The binder covered a mostly helical face of an XRE-family helix-turn-helix transcriptional regulator from Nocardioidaceae, taking in the N-terminal helix, helices further along the chain and their adjoining loops. All structures and binding outcomes here came from computation, and none were measured.

Target sequence: MSRTDNAKTLAKAMGVRLRRRRKELGLSLSEVGRRSDVSPSYLTAVEAGTSTASLQVLARIAHALELTLGDFIAEQTVASVKAGRLDPKPGTHLVSSDTLQLKVAFANAEPDETGTCPLDVAGSSVVIVVRSGHLTVDVDDQTWQLEEGDSLHAQQPRQIRWRSGSSPSAFIWASAPPSIG

Starting design, a three-helix minibinder: GLSPDEAYRRYERADSALVRGRAAAEESGADPALVEFYERQIDRINASFFQILVTYYSREEIYELARRLQQ

Computed backbone of the complex, before any changes:
């Protein structure tokens, strides 16, 4: 589904919601138009989803309909789902969407390769999971030996360095800000 | 990623430029097709911005932006 198709679907859903609210309040298009300083014909187009009001205009319409703008927009949020596949090529590849607070990367290391954490570790917790091979990991002043299936969790590390063993290694990085609760 | 405020400011600048372009075209008596072009671009930017908000920002971030806009 294209970005344009998603935007059209959203405009229609928003319009349906606005019309429903207007009907709930028993208001005519003329009355809402008067309250929001928007023509009745433009409101018709917005309710039909054939026009999309600017955020400022939508704020006026929401106010006229006794809606909290935040509630109205937030009602339209939906789960975003993307399927993916691990990249088998050498190097490090981002797995997670670049907009998520949770960052996940997949790394394929050649034998005897070295590196650092590919994710921003400042103020974060980091998890390493070894999918295959052997990985030696230095977290600040401590060294860890990780085999296939092992994982390591580091809370707010200052530095992470790694080196692969004598065979190819595959491992996953995940990082996220520390949880409060 | 961009904060909701930063995203809104980028959107607002683009919207304002298009609105000014449409107004200038209307005032000059330009080809109706040019006015219609601006109207389509404004509508596209509005729809795109809402799609970005609901796809990429948390409910809390959306509430914060909306609260500031409804002052």
């Amino acid at each position: 589904m294209s970005r344009t198709d998603n935007a059209k679907t959203l405009a229609k859903a928003m319009g349906v919601r606005l019309r429903r609210r207007r009907k709930e309040l028993g208001l005519s298009l003329s009355e809402v138009g008067r309250r929001s300083d928007v023509s009745p014909s433009y409101l018709t187009a917005v309710e039909a989803g054939t026009s999309t009001a600017s955020l400022q205009v939508l704020a006026r319409i929401a106010h006229a309909l006794e809606l909290t703008l935040g509630d109205f927009i937030a009602e339209q949020t939906v789960a975003s789902v993307k399927a993916g596949r691990l990249d088998p090529k050498p190097g490090t590849h981002l797995v997670s969407s670049d907009t998520l607070q949770l960052k996940v990367a997949f790394a394929n290391a050649e034998p005897d390769e070295t590196g650092t954490c590919p994710l921003d570790v400042a103020g974060s917790s980091v998890v390493i999971v070894v999918r295959s091979g052997h990985l030696t990991v230095d977290v600040d002043d401590q060294t860890w030996q990780l085999e296939e299936g092992d994982s390591l969790h580091a809370q707010q590390p200052r530095q992470i360095r790694w080196r692969s063993g004598s065979s190819p290694s595959a491992f996953i990085w995940a990082s996220a800000p520390p949880s409060i609760g | 990623g961009l904060s909701p405020d930063e995203a809104y400011r980028r959107y607002e600048r683009a919207d304002s430029a298009l609105v000014r372009g449409r107004a200038a075209a209307e005032e000059s008596g330009a080809d109706p097709a040019l006015v219609e072009f601006y109207e389509r671009q404004i509508d596209r930017i509005n729809a795109s911005f809402f799609q970005i908000l609901v796809t990429y920002y948390s409910r809390e971030e959306i509430y914060e932006l909306a609260r500031r806009l409804q002052q």

Each mutant was compared with its parent, the best design up to that point.

## Mutant 1

Computed against the parent, F49H, F50H, V54F and L69M were strongly negative for binding, and the complex could not be modelled reliably. The binder's Phe50, on helix 2, had lain against a largely hydrophobic patch including target Met14, Leu55, Leu58 and Ile73. Histidine may have been too polar there, though any of the four changes could have contributed.

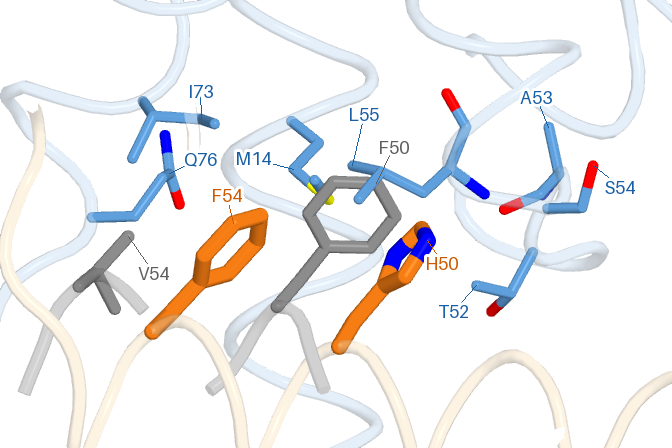
F50H and V54F near target Met14, Leu55, Ile73 and Gln76, with old side chains gray, new ones orange and target residues blue. Each close-up shows one of several predicted models, with close polar atoms joined by dashes; a bond that most other predictions lack is treated as absent in the text.

## Mutant 2

With D15Q in place, the binder was predicted to hold the target more tightly. Asp15, on binder helix 1, had made no consistent contact, and Gln15 only grazed target Ser54. So light a touch hardly explained the gain, although shedding a charge at the interface edge may have helped. This became the parent.

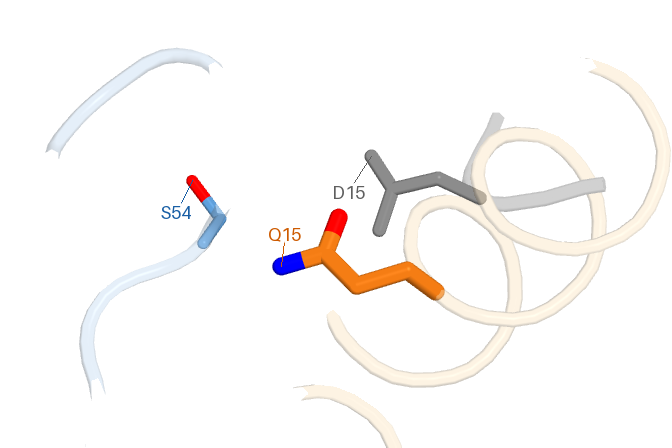
D15Q beside target Ser54.

## Mutant 3

N46D, Y63M and A66L sent predicted binding far below the parent's, leaving no dependable pose. The binder's Asn46 had hydrogen-bonded to the backbone of target Thr52, and aspartate lacks the amide's donor group. On helix 3, methionine removed Tyr63's bond to target Asp71, while leucine added bulk where Ala66 had met target Leu69. These possible costs could not be separated.

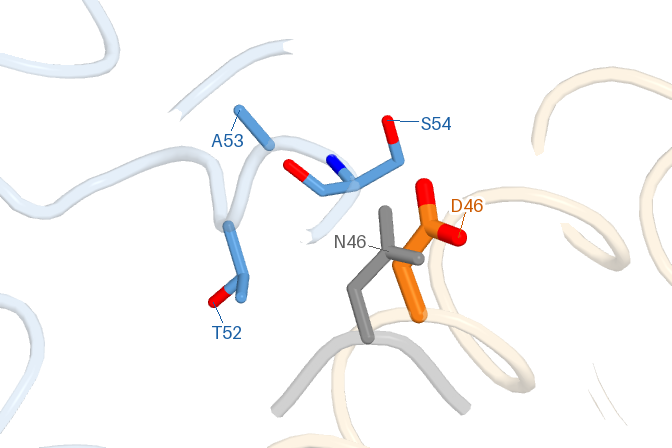
N46D beside target Thr52, Ala53 and Ser54.

## Mutant 4

Think of A47I with F50M as a predicted upgrade to binding. The binder's Ala47 had reached only target Thr52, whereas Ile47 also met Ala7, Leu10 and Ala11 on the N-terminal helix. Met50 kept Phe50's contacts with target Met14 and Ile73 and picked up Leu10, but let go of Thr52, Leu55 and Leu58. A larger branched residue beside a flexible one plausibly fitted this hydrophobic surface better. Both were carried forward.

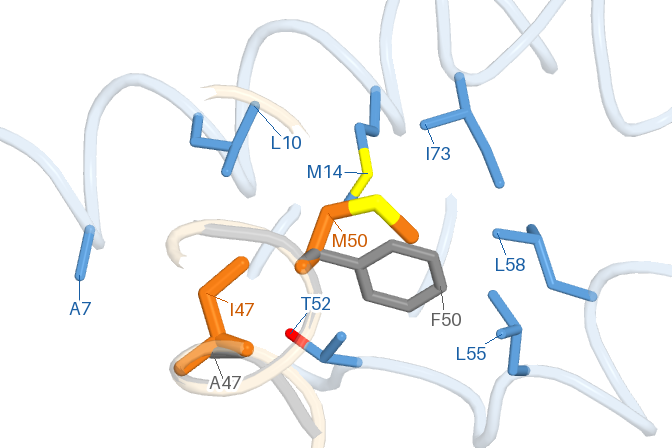
F50M and A47I near target Ala7, Leu10, Met14 and Ile73, with the old binder laid onto the new pose.

## Mutant 5

The calculation for M50K, Y63T and L69Y came out strongly negative for binding, with no convincing placement of the binder. Lysine put a charge where Met50 had nestled among target Leu10, Met14 and Ile73, a likely penalty. The binder also lost Tyr63's bond to target Asp71 and gained bulk beside target Leu55, so lysine was not the only suspect.

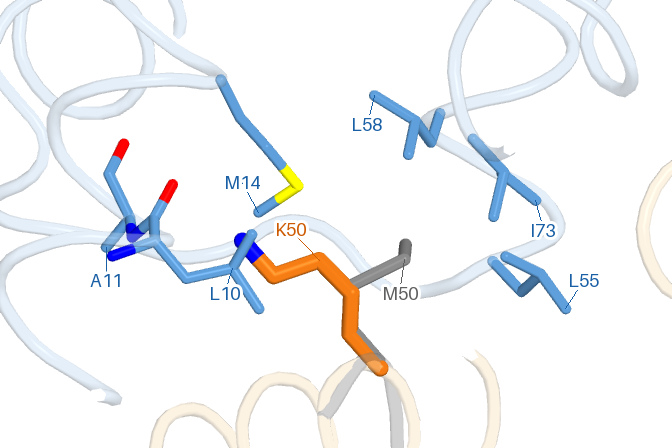
M50K near target Leu10, Met14 and Ile73, with the mutant laid onto the earlier design's pose.

## Mutant 6

Once Y8N, M50Y, R59L and L69K were introduced, the binder was expected to bind far more loosely, and its position became uncertain. Its Tyr8 and Leu69 had both rested on target Leu55, which asparagine and lysine would probably cover poorly. Tyr50 brought a hydroxyl toward the hydrophobic patch, and Leu59 could not reproduce arginine's hydrogen bond to the backbone of target Ala74.

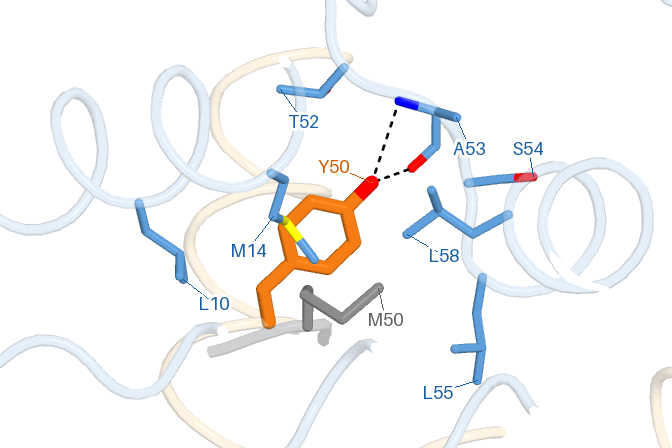
M50Y near target Leu10, Met14, Leu55 and Leu58.

## Mutant 7

D43N on the binder left predicted binding about level with the parent's. Like aspartate, Asn43 lay against target Ser51 and hydrogen-bonded to the Thr52 backbone, suggesting that this helix 2 position did not need its charge. The parent was retained.

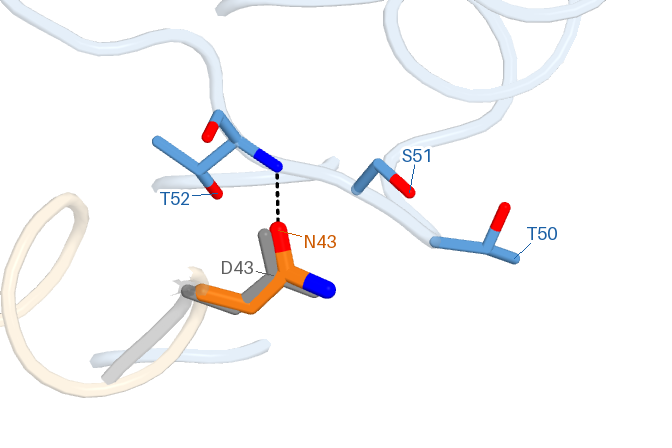
D43N beside target Thr50, Ser51 and Thr52.

## Mutant 8

Taken together, Y8F, R59Q and Y63F were a predicted downgrade. All three binder positions stayed in contact but lost their hydrogen bonds, to target Gln56, the Ala74 backbone and Asp71 respectively. New bonds, from binder Glu12 to target Gln56 and binder Gln70 to the target Leu67 backbone, apparently did not compensate. None of the lost bonds was shown to be essential by itself.

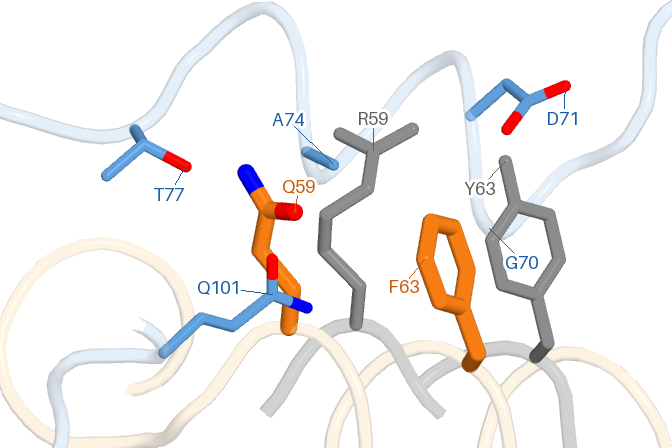
Y63F and R59Q near target Gly70, Asp71 and Ala74.

## Mutant 9

Computed against the parent, R44V, V54K, Y63N and Q70L were positive for binding, and the binder shifted on the target. On helix 2, Val44 met target Arg3 where arginine had found no steady partner, and position 54 moved from target Gln76 and Thr77 to Ile73. On helix 3, Asn63 traded tyrosine's bond to target Asp71 for bonds to Thr68 and the Gly70 backbone. Leu70 lay across target Ala59, Arg60 and His63, where glutamine had touched Ala59 and Leu69.

The shift cost binder Tyr8 its bond to target Gln56 and Asn46 its bond to the Thr52 backbone, but added packing by binder Tyr11 on target Leu55 and Arg40 on Thr4. Broader packing at both ends of the site may have driven the gain. All four changes were kept.

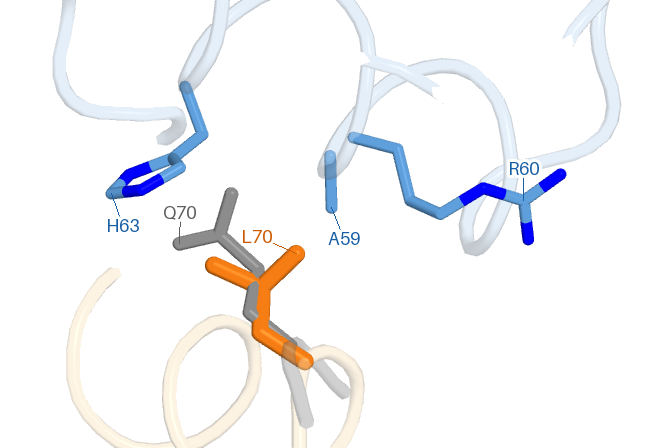
Q70L against target Ala59, Arg60 and His63, with the old binder laid onto the new pose.

## Mutant 10

With Q41E, Y56Q and R59V installed, the binder was predicted to bind more tightly. Gln41 had lacked a partner, but Glu41 formed a salt bridge with target Arg3. Val59 sat against target Gly70, giving up arginine's salt bridge with Asp71 and contact with Ala74; a compact side chain may suit the exposed backbone at a glycine. Position 56 stayed clear of the target. The three together made the new parent.

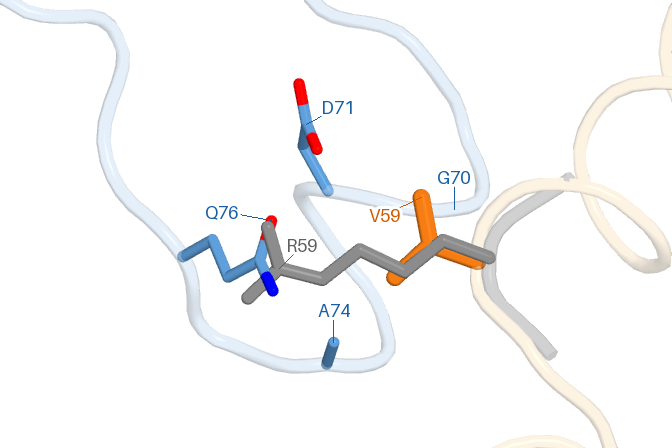
R59V near target Gly70, Asp71 and Ala74.

## Mutant 11

Q15Y, L65F and L70T brought predicted binding down. The binder's Tyr15 and Phe65 turned glancing contacts with target Ser54 and Leu55 into fuller ones. Thr70, however, only brushed target Ala59 and lost Arg60 and His63. Losing leucine's reach at the end of helix 3 may have outweighed the added aromatic packing.

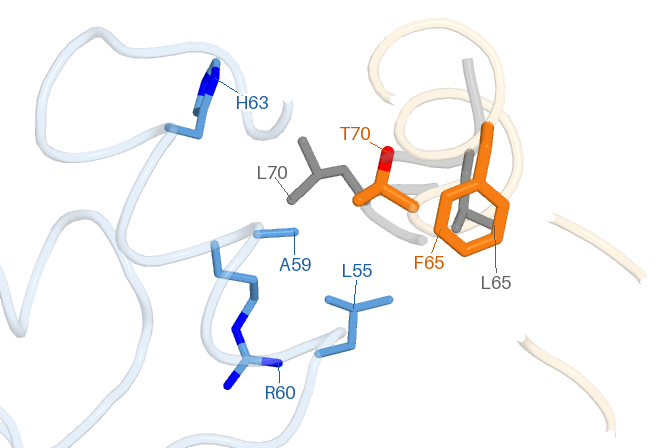
L70T and L65F near target Leu55, Ala59, Arg60 and His63.

## Mutant 12

Y8D, F49S, V59A and L69I amounted to a large predicted downgrade. Ser49 scarcely reached target Leu55, which Phe49 had covered, and binder Tyr11 lost both its packing and its hydrogen bond there. Asp8 still touched Leu55 and bonded to target Gln56, while Ile69 lost leucine's backbone bond to Gln56. Ala59 stayed on target Gly70. Stripping the aromatic cover from Leu55 was the likeliest cost.

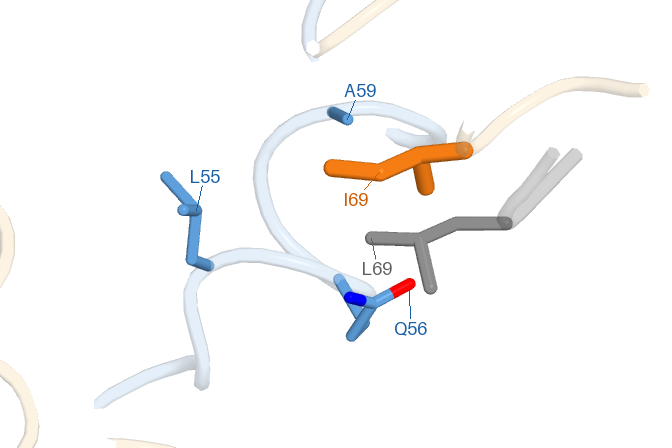
L69I near target Leu55, Gln56 and Ala59.

## Mutant 13

Modelled against the parent, I42L, N46Q, M50L and L53W were strongly negative for binding. The binder's Gln46 exchanged a bond to target Thr52 for backbone bonds to Ala53 and Leu55, and Leu50 added contacts with target Leu55 and Ile73. But Trp53 left target Leu55 for Leu69, and position 42 lost its faint touch on Thr52. Binder Ile47 also lost target Ala11 and Thr52, and binder Leu69 lost Leu55. The bulkier residues may have disturbed neighbouring packing, although the contacts did not account for so large a drop.

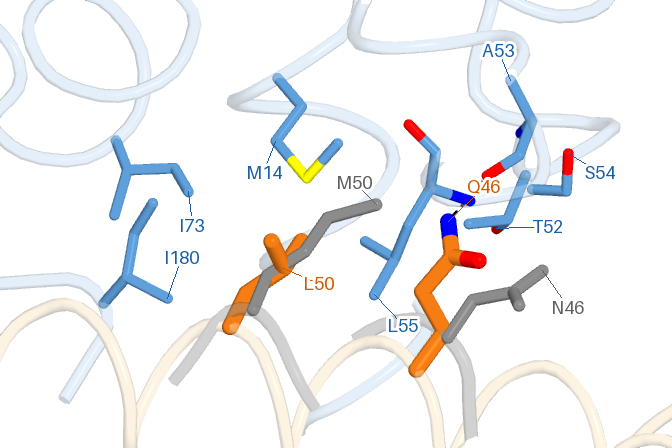
M50L and N46Q near target Met14, Thr52, Ala53, Leu55 and Ile73.

## Mutant 14

Once D43F, V44I, K54F and V59D were made, the binder was expected to bind far more loosely. Phe43 spread onto the target's N-terminal helix but lost the hydrogen bond to Thr52, while Ile44 stayed on target Arg3. Phe54 gave up the salt bridge Lys54 had formed with target Glu75, and Asp59 placed a negative charge near target Asp71. Binder Asn63 also parted from target Thr68. Extra packing seemingly could not offset lost polar links and charge repulsion.

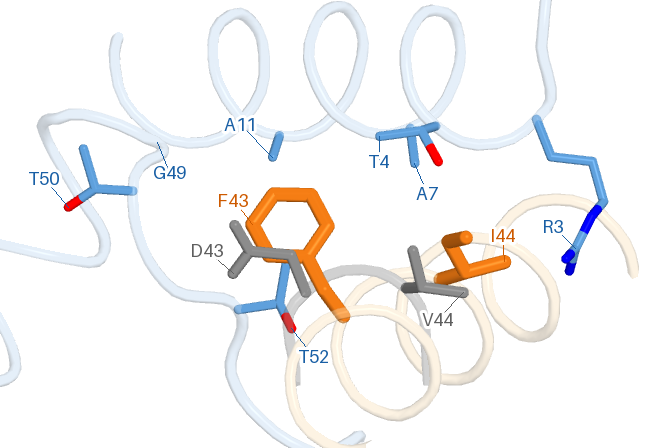
D43F and V44I near target Arg3, Ala7, Ala11 and Thr52.

## Mutant 15

D5E, R40D and D43N left predicted binding essentially flat. The binder's Glu5, like aspartate, stayed off the target. Asp40 kept the contact with target Thr4 and added a salt bridge to Lys8, while Asn43 preserved the bond to target Thr52 and touched Ala7. These additions brought no evident benefit, so the parent stood.

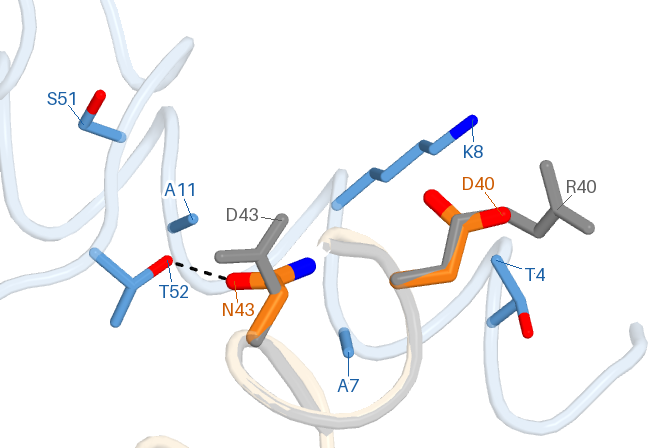
D43N and R40D near target Thr4, Ala7, Lys8 and Thr52.

## The design and its site

Mutant 10 was the best overall, with a confidently modelled interface and predicted binding far better than the starting design's. It carried D15Q, Q41E, R44V, A47I, F50M, V54K, Y56Q, R59V, Y63N and Q70L.

Final sequence: GLSPDEAYRRYERAQSALVRGRAAAEESGADPALVEFYEREIDVINISFMQILKTQYSVEEINELARRLLQ

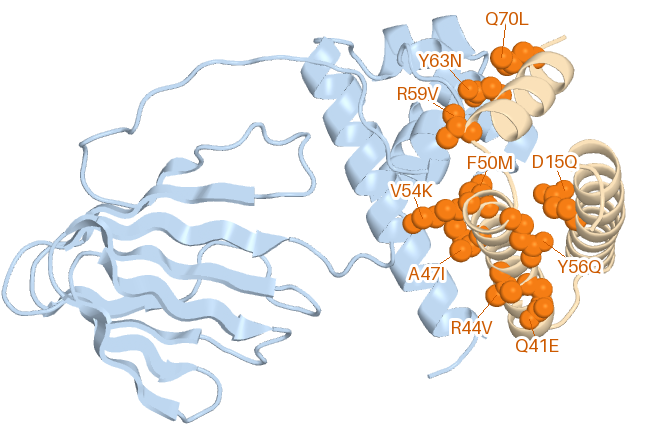
The final complex, with the target pale blue, the binder pale orange and side chains that differ from the start as orange spheres.

The predictions favored a hydrophobic centre: binder Ile47 against the target's N-terminal helix, Met50 against Met14 and Leu58, and Tyr8, Tyr11, Phe49, Leu53 and Leu69 around target Leu55. Further out, they favored compact valines at binder positions 44 and 59 and leucine at 70. Polar groups fitted where the target offered partners: aspartate or asparagine at 43 and Asn46 for target Thr52, Asn63 for Thr68, Glu41 for Arg3 and Lys54 for Glu75.

Most changes came in groups, so these preferences remained inferences. The predictions argued against polar or charged residues at binder position 50, thinner cover over target Leu55, a short side chain at binder position 70 and an acid near target Asp71. They also gave no reason to add bulk at the expense of existing packing and polar pairings.